# Mutating a nanobody against a DUF192 protein

Target, a DUF192 domain-containing protein from Alphaproteobacteria: MLSVVGGLLLAVSTPQPLQAQGAPKFPTDSLTIVAAPDERHTFTVEVARTEDQRAWGLMYRRELARDHGMLFVYPRVRRVAMWMKNTFISLDMLFIGPDGRIRRIHRDAEPESRASIRSGKPVKAVLEVRAGTAARLGLEPGDRVRHPVFGGGG

Starting binder, a nanobody: QVQLVESGGGSVQAGGSLRLSCAASGQILLAFAMGWFRQAPGKEREGVAALFVGDGETYYADSVKGRFTVSLDNAKNTVYLQMNSLKPEDTALYYCAARFTQYELNLDPDDYSYWGQGTQVTVSA

Predicted structure:
Amino acid sequence: MLSVVGGLLLAVSTPQPLQAQGAPKFPTDSLTIVAAPDERHTFTVEVARTEDQRAWGLMYRRELARDHGMLFVYPRVRRVAMWMKNTFISLDMLFIGPDGRIRRIHRDAEPESRASIRSGKPVKAVLEVRAGTAARLGLEPGDRVRHPVFGGGG
Amino acid sequence: QVQLVESGGGSVQAGGSLRLSCAASGQILLAFAMGWFRQAPGKEREGVAALFVGDGETYYADSVKGRFTVSLDNAKNTVYLQMNSLKPEDTALYYCAARFTQYELNLDPDDYSYWGQGTQVTVSA
């Protein structure tokens, strides 16, 4: 269990951010969102593939750049439910099928809400990005997300 | 490291009630769902009830709907199973379980990663 990540153990001055030692490391990668009419937008994403990475997600983050996000990848294609527990920034959630097509978009998820936000349909991944991204890019269900987890390059 | 400790089991006559508790500790705060399962002698473990930790949405096996209620006390990290109108068929060892994966709520024991040691419930005819 370790993520004693990156060197941080440190520092405990009065109870601290021991949360840093609970946070896993997230590999980074790029992906492309293809919006109509064929507009391509490149994002830098952290990838959550393990159970611990997915459970932690973007908890405790205070900012997220407009071209950054987190891609949650599931080992099986099934319906999922997300929440905003301990998540301080508002997010858009893109629920993506194994073919890379967006199946549902949830906009402006409320910070710290524990309500379930459901995919509604089976998905391979969920992409979380800064709230407002879907509106800014004009994203709709059916638009494509390109990344090796969806088969097109991997 | 997640620990789940069940309590509240015992013997009761048919028609009676029991309330099981499952105290959770360790990194259980990252759990997305909690559930109750049971195993009668000679049978496979089966799902009884589950809930999402966040909003309290619940899911029940058909055999217990209307008789059992699962609930969560977030302040105490404790999940309860209120069992009413008990029948001899409810006799089993009852287990509390936790799941971190964000799949939709279900009673498939293979989706649950952490398990308690169980508490015995015996219902006499």

The site combined a helix bearing Glu51, Arg54, Ala55 and Trp56 with loops spanning Tyr74 to Asn86 and Arg114 to Arg118. The binder's CDR1 lay near target Trp56 and Trp83, CDR2 near Ser116, and CDR3 between Glu51 and the arginine-rich stretch around Arg78. Numbering is sequential along each chain, without antibody conventions.

All structures and binding effects were computed, and none was measured. Each design mutated the best so far, called the incumbent.

1. Leu29Phe was predicted to improve binding relative to the starting binder. This CDR1 leucine had offered a backbone hydrogen bond to target Lys85. Phenylalanine kept that bond and also packed against target Trp56, so the gain plausibly came from bringing two aromatic surfaces together. This design became the incumbent.

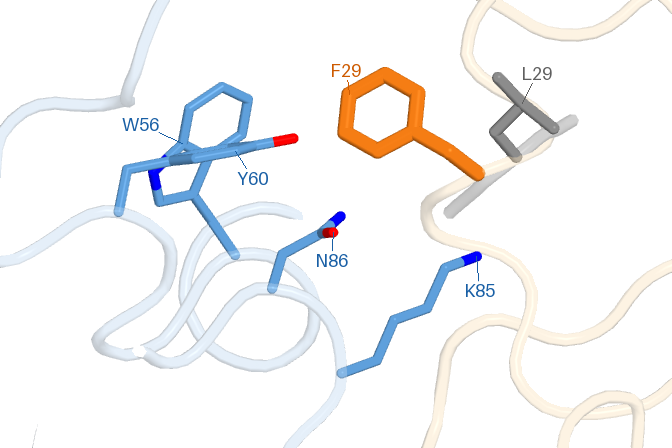
Leu29Phe near target Trp56 and Lys85, with the old side chain gray, the new one orange and target residues blue. Each close-up shows one of several predicted models, with close polar atoms joined by dashes; the discussion ignores those that don't recur across predictions.

2. Introduced into the incumbent, Phe100Gly + Thr101Ser + Tyr103Phe + Asp110Ser produced a predicted loss in binding. Among these CDR3 changes, glycine gave up packing on target Glu51 and Ala55, and serine at 101 gave up packing on target Tyr74. Phe103 preserved the tyrosine's packing, while position 110 had hardly been involved. Binder Arg99 also approached the like-charged target Arg78. Lost packing and repulsion may both have contributed.

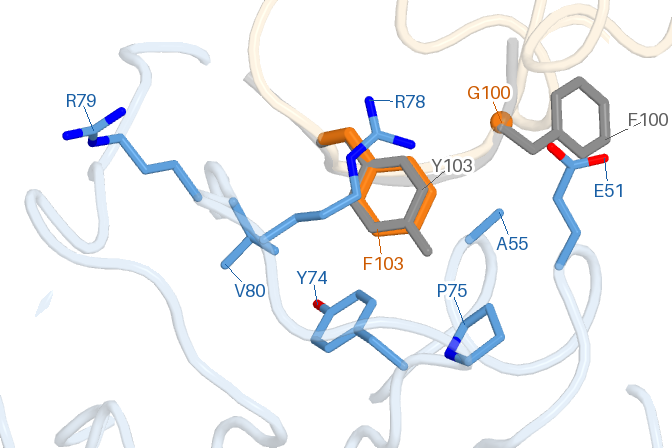
Tyr103Phe and Phe100Gly with target Glu51, Ala55, Tyr74 and Arg78.

3. The affinity of Phe29Arg + Ala31Pro + Gly54Asp + Asp110Glu was estimated to be far lower than the incumbent's. Arg29, Asp54 and Glu110 formed salt bridges with target Asp52, Arg114 and Arg76, respectively. However, the binder shifted, position 29 left target Trp56 and Lys85, and binder Leu30 lost its packing on target Ala55, Trp56 and Met59. New charge pairs apparently could not replace CDR1's hydrophobic contacts.

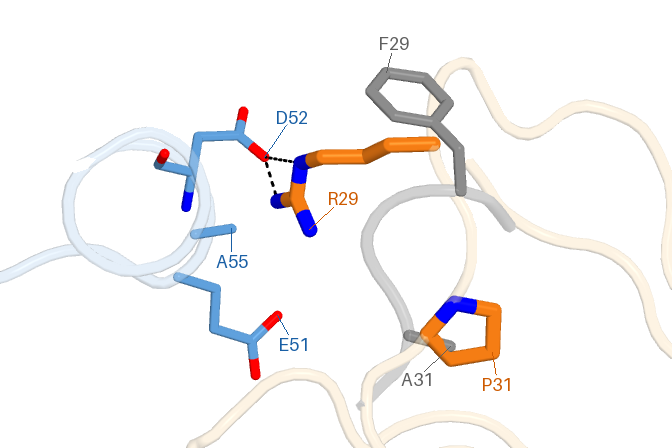
Phe29Arg and Ala31Pro near target Glu51, Asp52 and Ala55, with the old binder laid onto the new pose.

4. With Phe100Leu, binding was expected to stay level with the incumbent. Leucine packed on target Glu51 and Ala55 as phenylalanine had, although a backbone hydrogen bond to Glu51 disappeared. An aromatic ring seemed unnecessary here. The incumbent was unchanged.

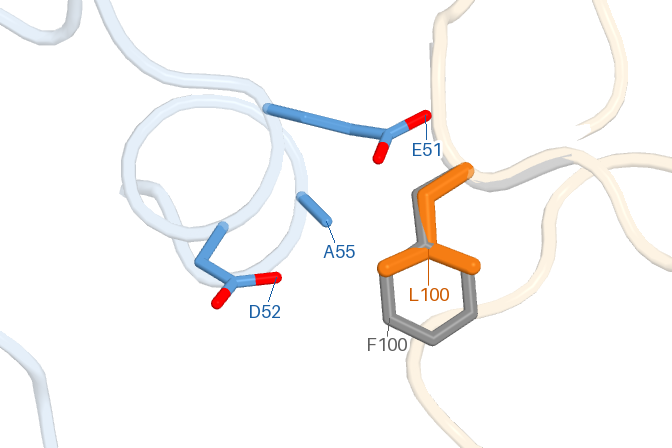
Phe100Leu beside target Glu51, Asp52 and Ala55.

5. Ala31Ile + Phe32Asn + Phe100Leu + Thr101Ser improved predicted binding. Leu100 again covered target Glu51 and Ala55, and Ser101 retained the hydrogen bond to Glu51 without threonine's packing on target Tyr74. In CDR1, Ile31 only brushed target Trp83 and Lys85, while Asn32 surrendered packing on target Ala81 and Trp83. These contacts did not explain the gain, and Phe100Leu alone had been neutral. All four mutations entered the incumbent.

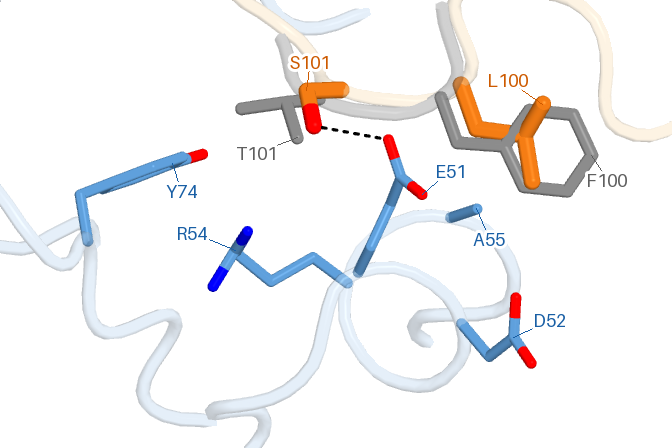
Phe100Leu and Thr101Ser with target Glu51, Arg54, Ala55 and Tyr74.

6. Asn106Trp produced no net change in computed binding. Both side chains merely grazed target Arg78. Tryptophan can stack against arginine, but this CDR3 position seemed too peripheral to exploit that, and the mutation was not kept.

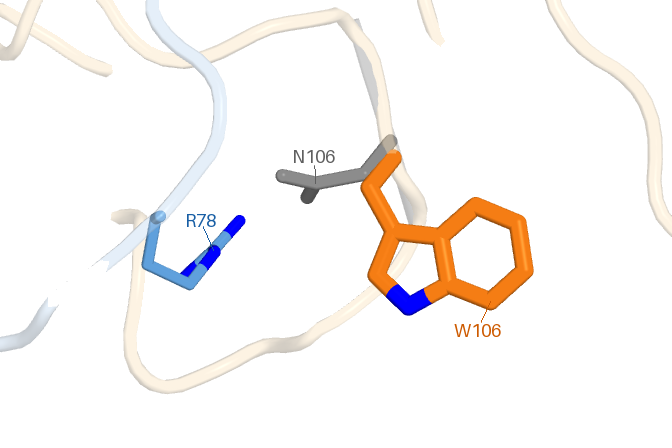
Asn106Trp near target Arg78.

7. The affinity of Asp55Leu was estimated to be close to the incumbent's. The CDR2 aspartate had been only loosely in contact with target Arg114, Ala115 and Ser116. Leucine packed on the first two, perhaps gaining too little at this edge of the site to matter. Asp55 stayed.

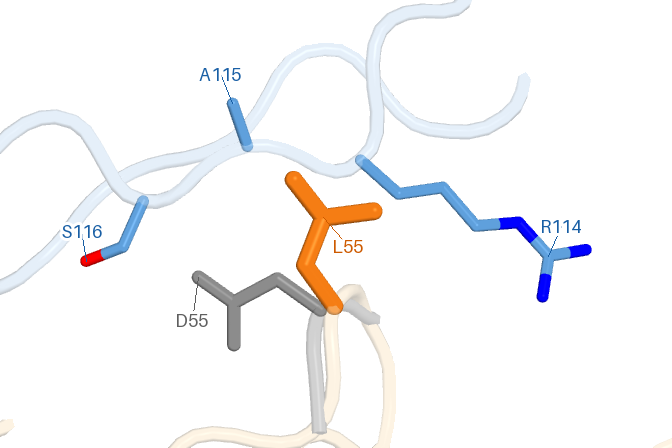
Asp55Leu beside target Arg114, Ala115 and Ser116.

8. With Gln102Asn, binding was expected to increase. Glutamine had hydrogen-bonded to the backbone of target Arg54 and packed on target Met82. Asparagine, one methylene shorter, instead packed on target Tyr74 and Ala81 and hydrogen-bonded to Tyr74 and the Ala81 backbone. The existing backbone-to-backbone bond with Ala81 survived. The shorter reach probably placed the amide better within this loop. Elsewhere, binder Asp55 gained a hydrogen bond to target Ser116, and binder Asp111 lost its salt bridge to target Arg76. This design became the incumbent.

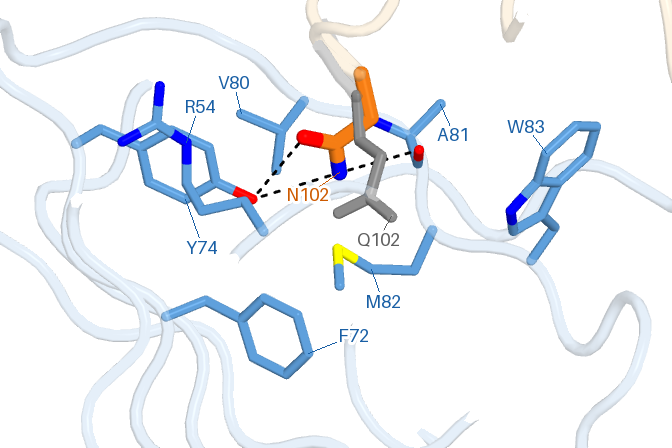
Gln102Asn among target Arg54, Tyr74, Ala81 and Met82.

9. Phe52Val did essentially nothing to predicted binding. The CDR2 ring had rested on target Ala81, whereas valine only skimmed target Ser116. That ring contact was apparently worth little, though the incumbent retained phenylalanine.

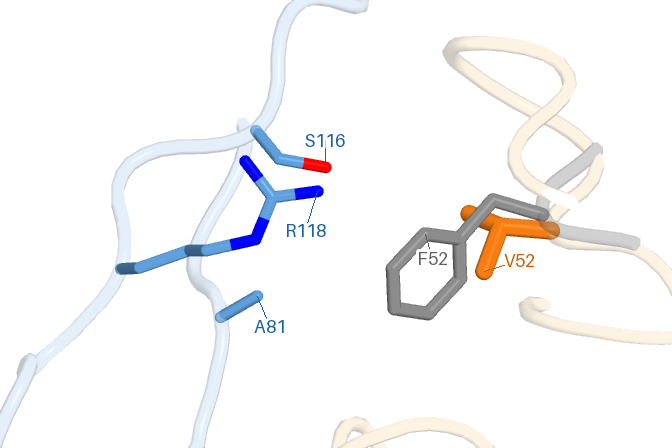
Phe52Val near target Ala81, Ser116 and Arg118.

10. Asn32Phe + Arg99Phe + Leu100Ser + Asn102Gln produced a loss in modelled binding. Phe32 regained packing on target Ala81 and Trp83, and position 99 remained out of contact. Ser100 traded packing on target Glu51 and Ala55 for a hydrogen bond to Glu51, while Gln102 lost asparagine's side-chain bonds to target Tyr74 and Ala81. Reversing design 8 was a likely cause, although reduced packing at 100 may have added to it.

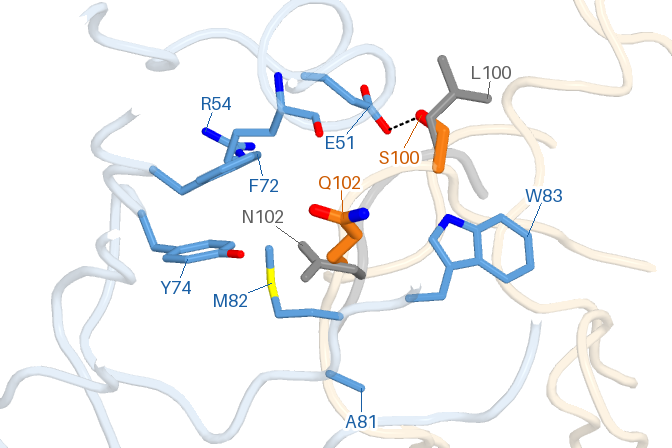
Asn102Gln and Leu100Ser with target Glu51, Tyr74, Ala81 and Met82.

11. The affinity of Ile28Leu + Phe29Leu + Phe52Tyr + Gly54Ser was estimated to be lower than the incumbent's. Leu29 still packed on target Trp56 and Met59, Tyr52 still met target Ala81, and Ser54 added a hydrogen bond to the backbone of target Arg114. Position 28 lost a faint contact with target Lys85, and binder Asn102 stopped packing on Ala81. These changes explained little, but the result agreed with design 1 in favoring phenylalanine at 29.

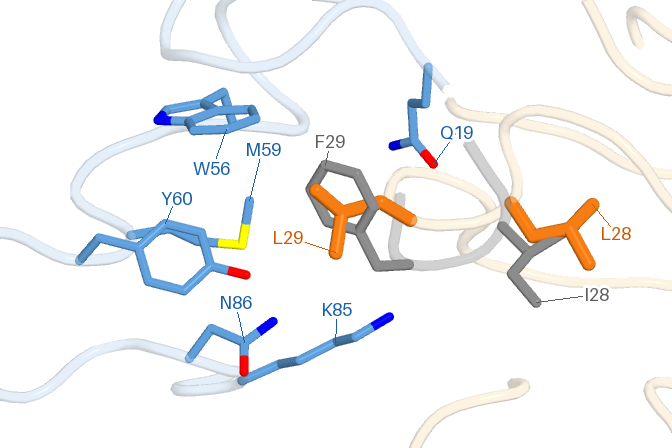
Phe29Leu and Ile28Leu near target Trp56, Met59 and Lys85.

12. With Ser101Leu, binding was expected to decrease sharply. The serine hydroxyl had hydrogen-bonded to target Glu51, whereas leucine made only glancing contact with Glu51 and target Arg54. A larger, nonpolar side chain presumably suited this charged spot poorly and deprived the carboxylate of a partner.

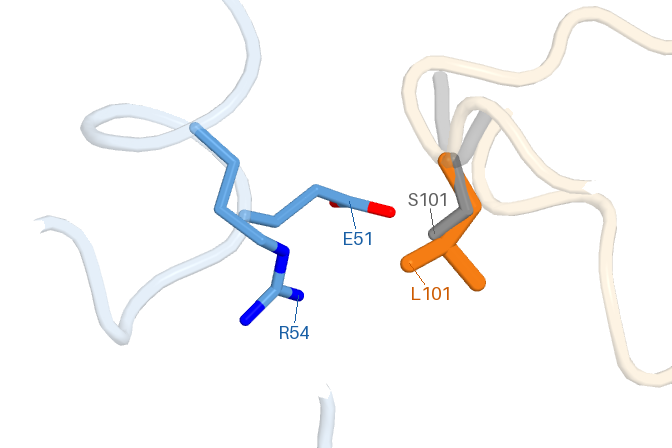
Ser101Leu beside target Glu51 and Arg54.

13. Tyr103Asn greatly reduced predicted binding. The tyrosine had packed on target Tyr74 and Arg78, and asparagine retained only the Arg78 contact. Neighboring binder Asn102 also lost its packing and side-chain hydrogen bond with target Ala81. The ring therefore seemed both to cover target surface and to hold this part of CDR3 in place.

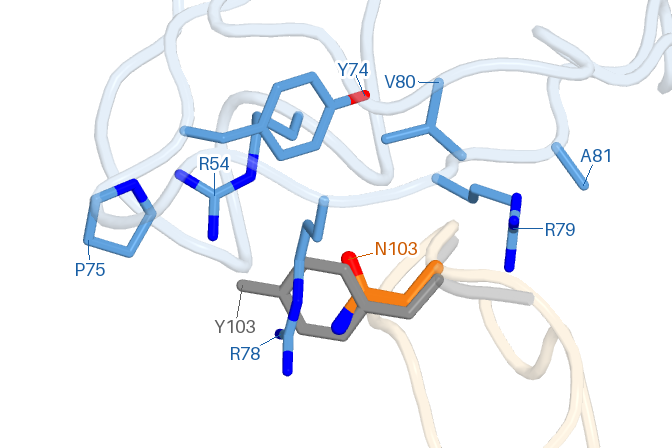
Tyr103Asn with target Tyr74, Arg78 and Ala81.

14. Ser101His produced a loss in computed binding, milder than that from leucine. Histidine hydrogen-bonded to target Glu51 and Arg54 and packed on Glu51, so the contacts alone did not account for the result. Together with design 12, it suggested that this position needed small size as well as polarity.

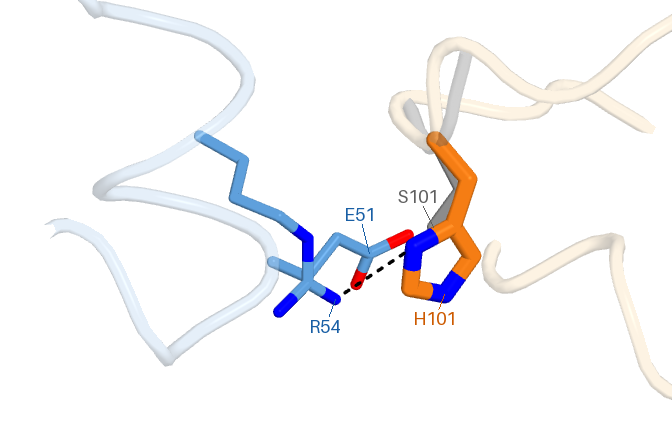
Ser101His beside target Glu51 and Arg54.

15. The affinity of Phe52Ser was estimated to be close to the incumbent's. Serine gave up the packing on target Ala81 and made no lasting contact of its own. As with valine, removing the ring appeared to cost little. Phe52 remained.

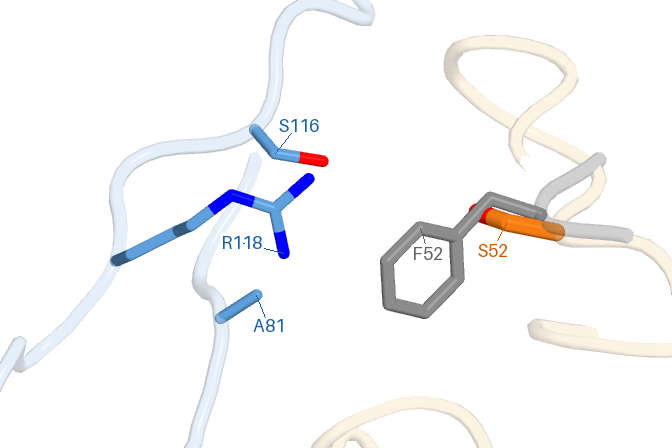
Phe52Ser near target Ala81, Ser116 and Arg118.

16. With Ile28Val + Arg99Ser + Asp108Arg + Asp110Ser, binding was expected to stay level. Val28, like isoleucine, brushed target Lys85, Ser99 came lightly against target Glu51, and position 110 stayed clear of the target. Arg108, at a position previously out of contact, packed on target Arg78 but brought like charges together. The effects may have been small or offsetting, and none of the mutations was kept.

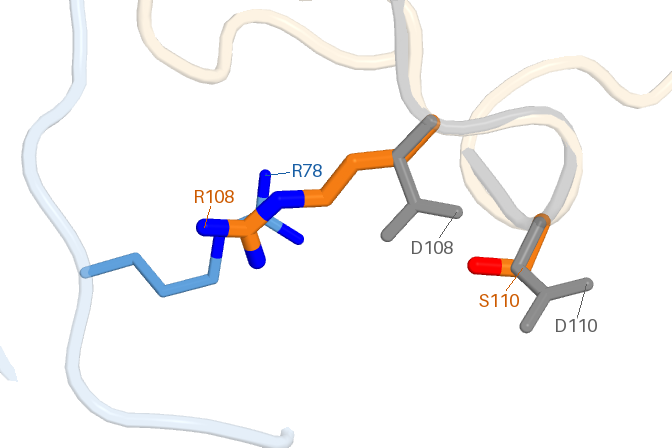
Asp108Arg and Asp110Ser near target Arg78, with the old binder laid onto the new pose.

The best overall was design 8, carrying Leu29Phe + Ala31Ile + Phe32Asn + Phe100Leu + Thr101Ser + Gln102Asn. It was predicted to bind far better than the starting binder, with a confidently modelled interface.

Final binder: QVQLVESGGGSVQAGGSLRLSCAASGQIFLINAMGWFRQAPGKEREGVAALFVGDGETYYADSVKGRFTVSLDNAKNTVYLQMNSLKPEDTALYYCAARLSNYELNLDPDDYSYWGQGTQVTVSA

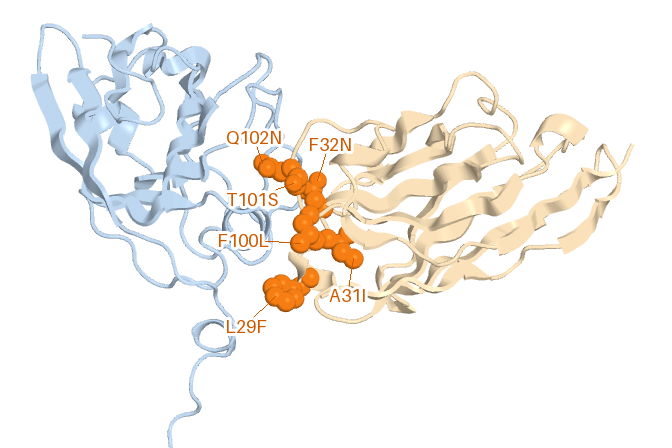
The whole final complex, with the target pale blue, the binder pale orange and side chains that differ from the start as orange spheres.

The predictions favored a closely fitted CDR3: a small hydrogen-bonding residue at 101 for target Glu51, asparagine at 102 for target Tyr74 and Ala81, and an aromatic ring at 103 against target Tyr74 and Arg78. At 100, either leucine or phenylalanine served to cover target Glu51 and Ala55. In CDR1, they favored phenylalanine at 29 on target Trp56 and Met59, with Leu30 packed alongside. Binder Glu104, Asp111 and Glu57 met target Arg79, Arg78 and Arg118, respectively, although their importance was untested.

Binder positions 52, 55 and 106 tolerated very different side chains without predicted benefit. The predictions argued against bulk at 101, losing the ring at 103 and, less directly, stripping the packing from 100 or exchanging CDR1's hydrophobic contacts for salt bridges.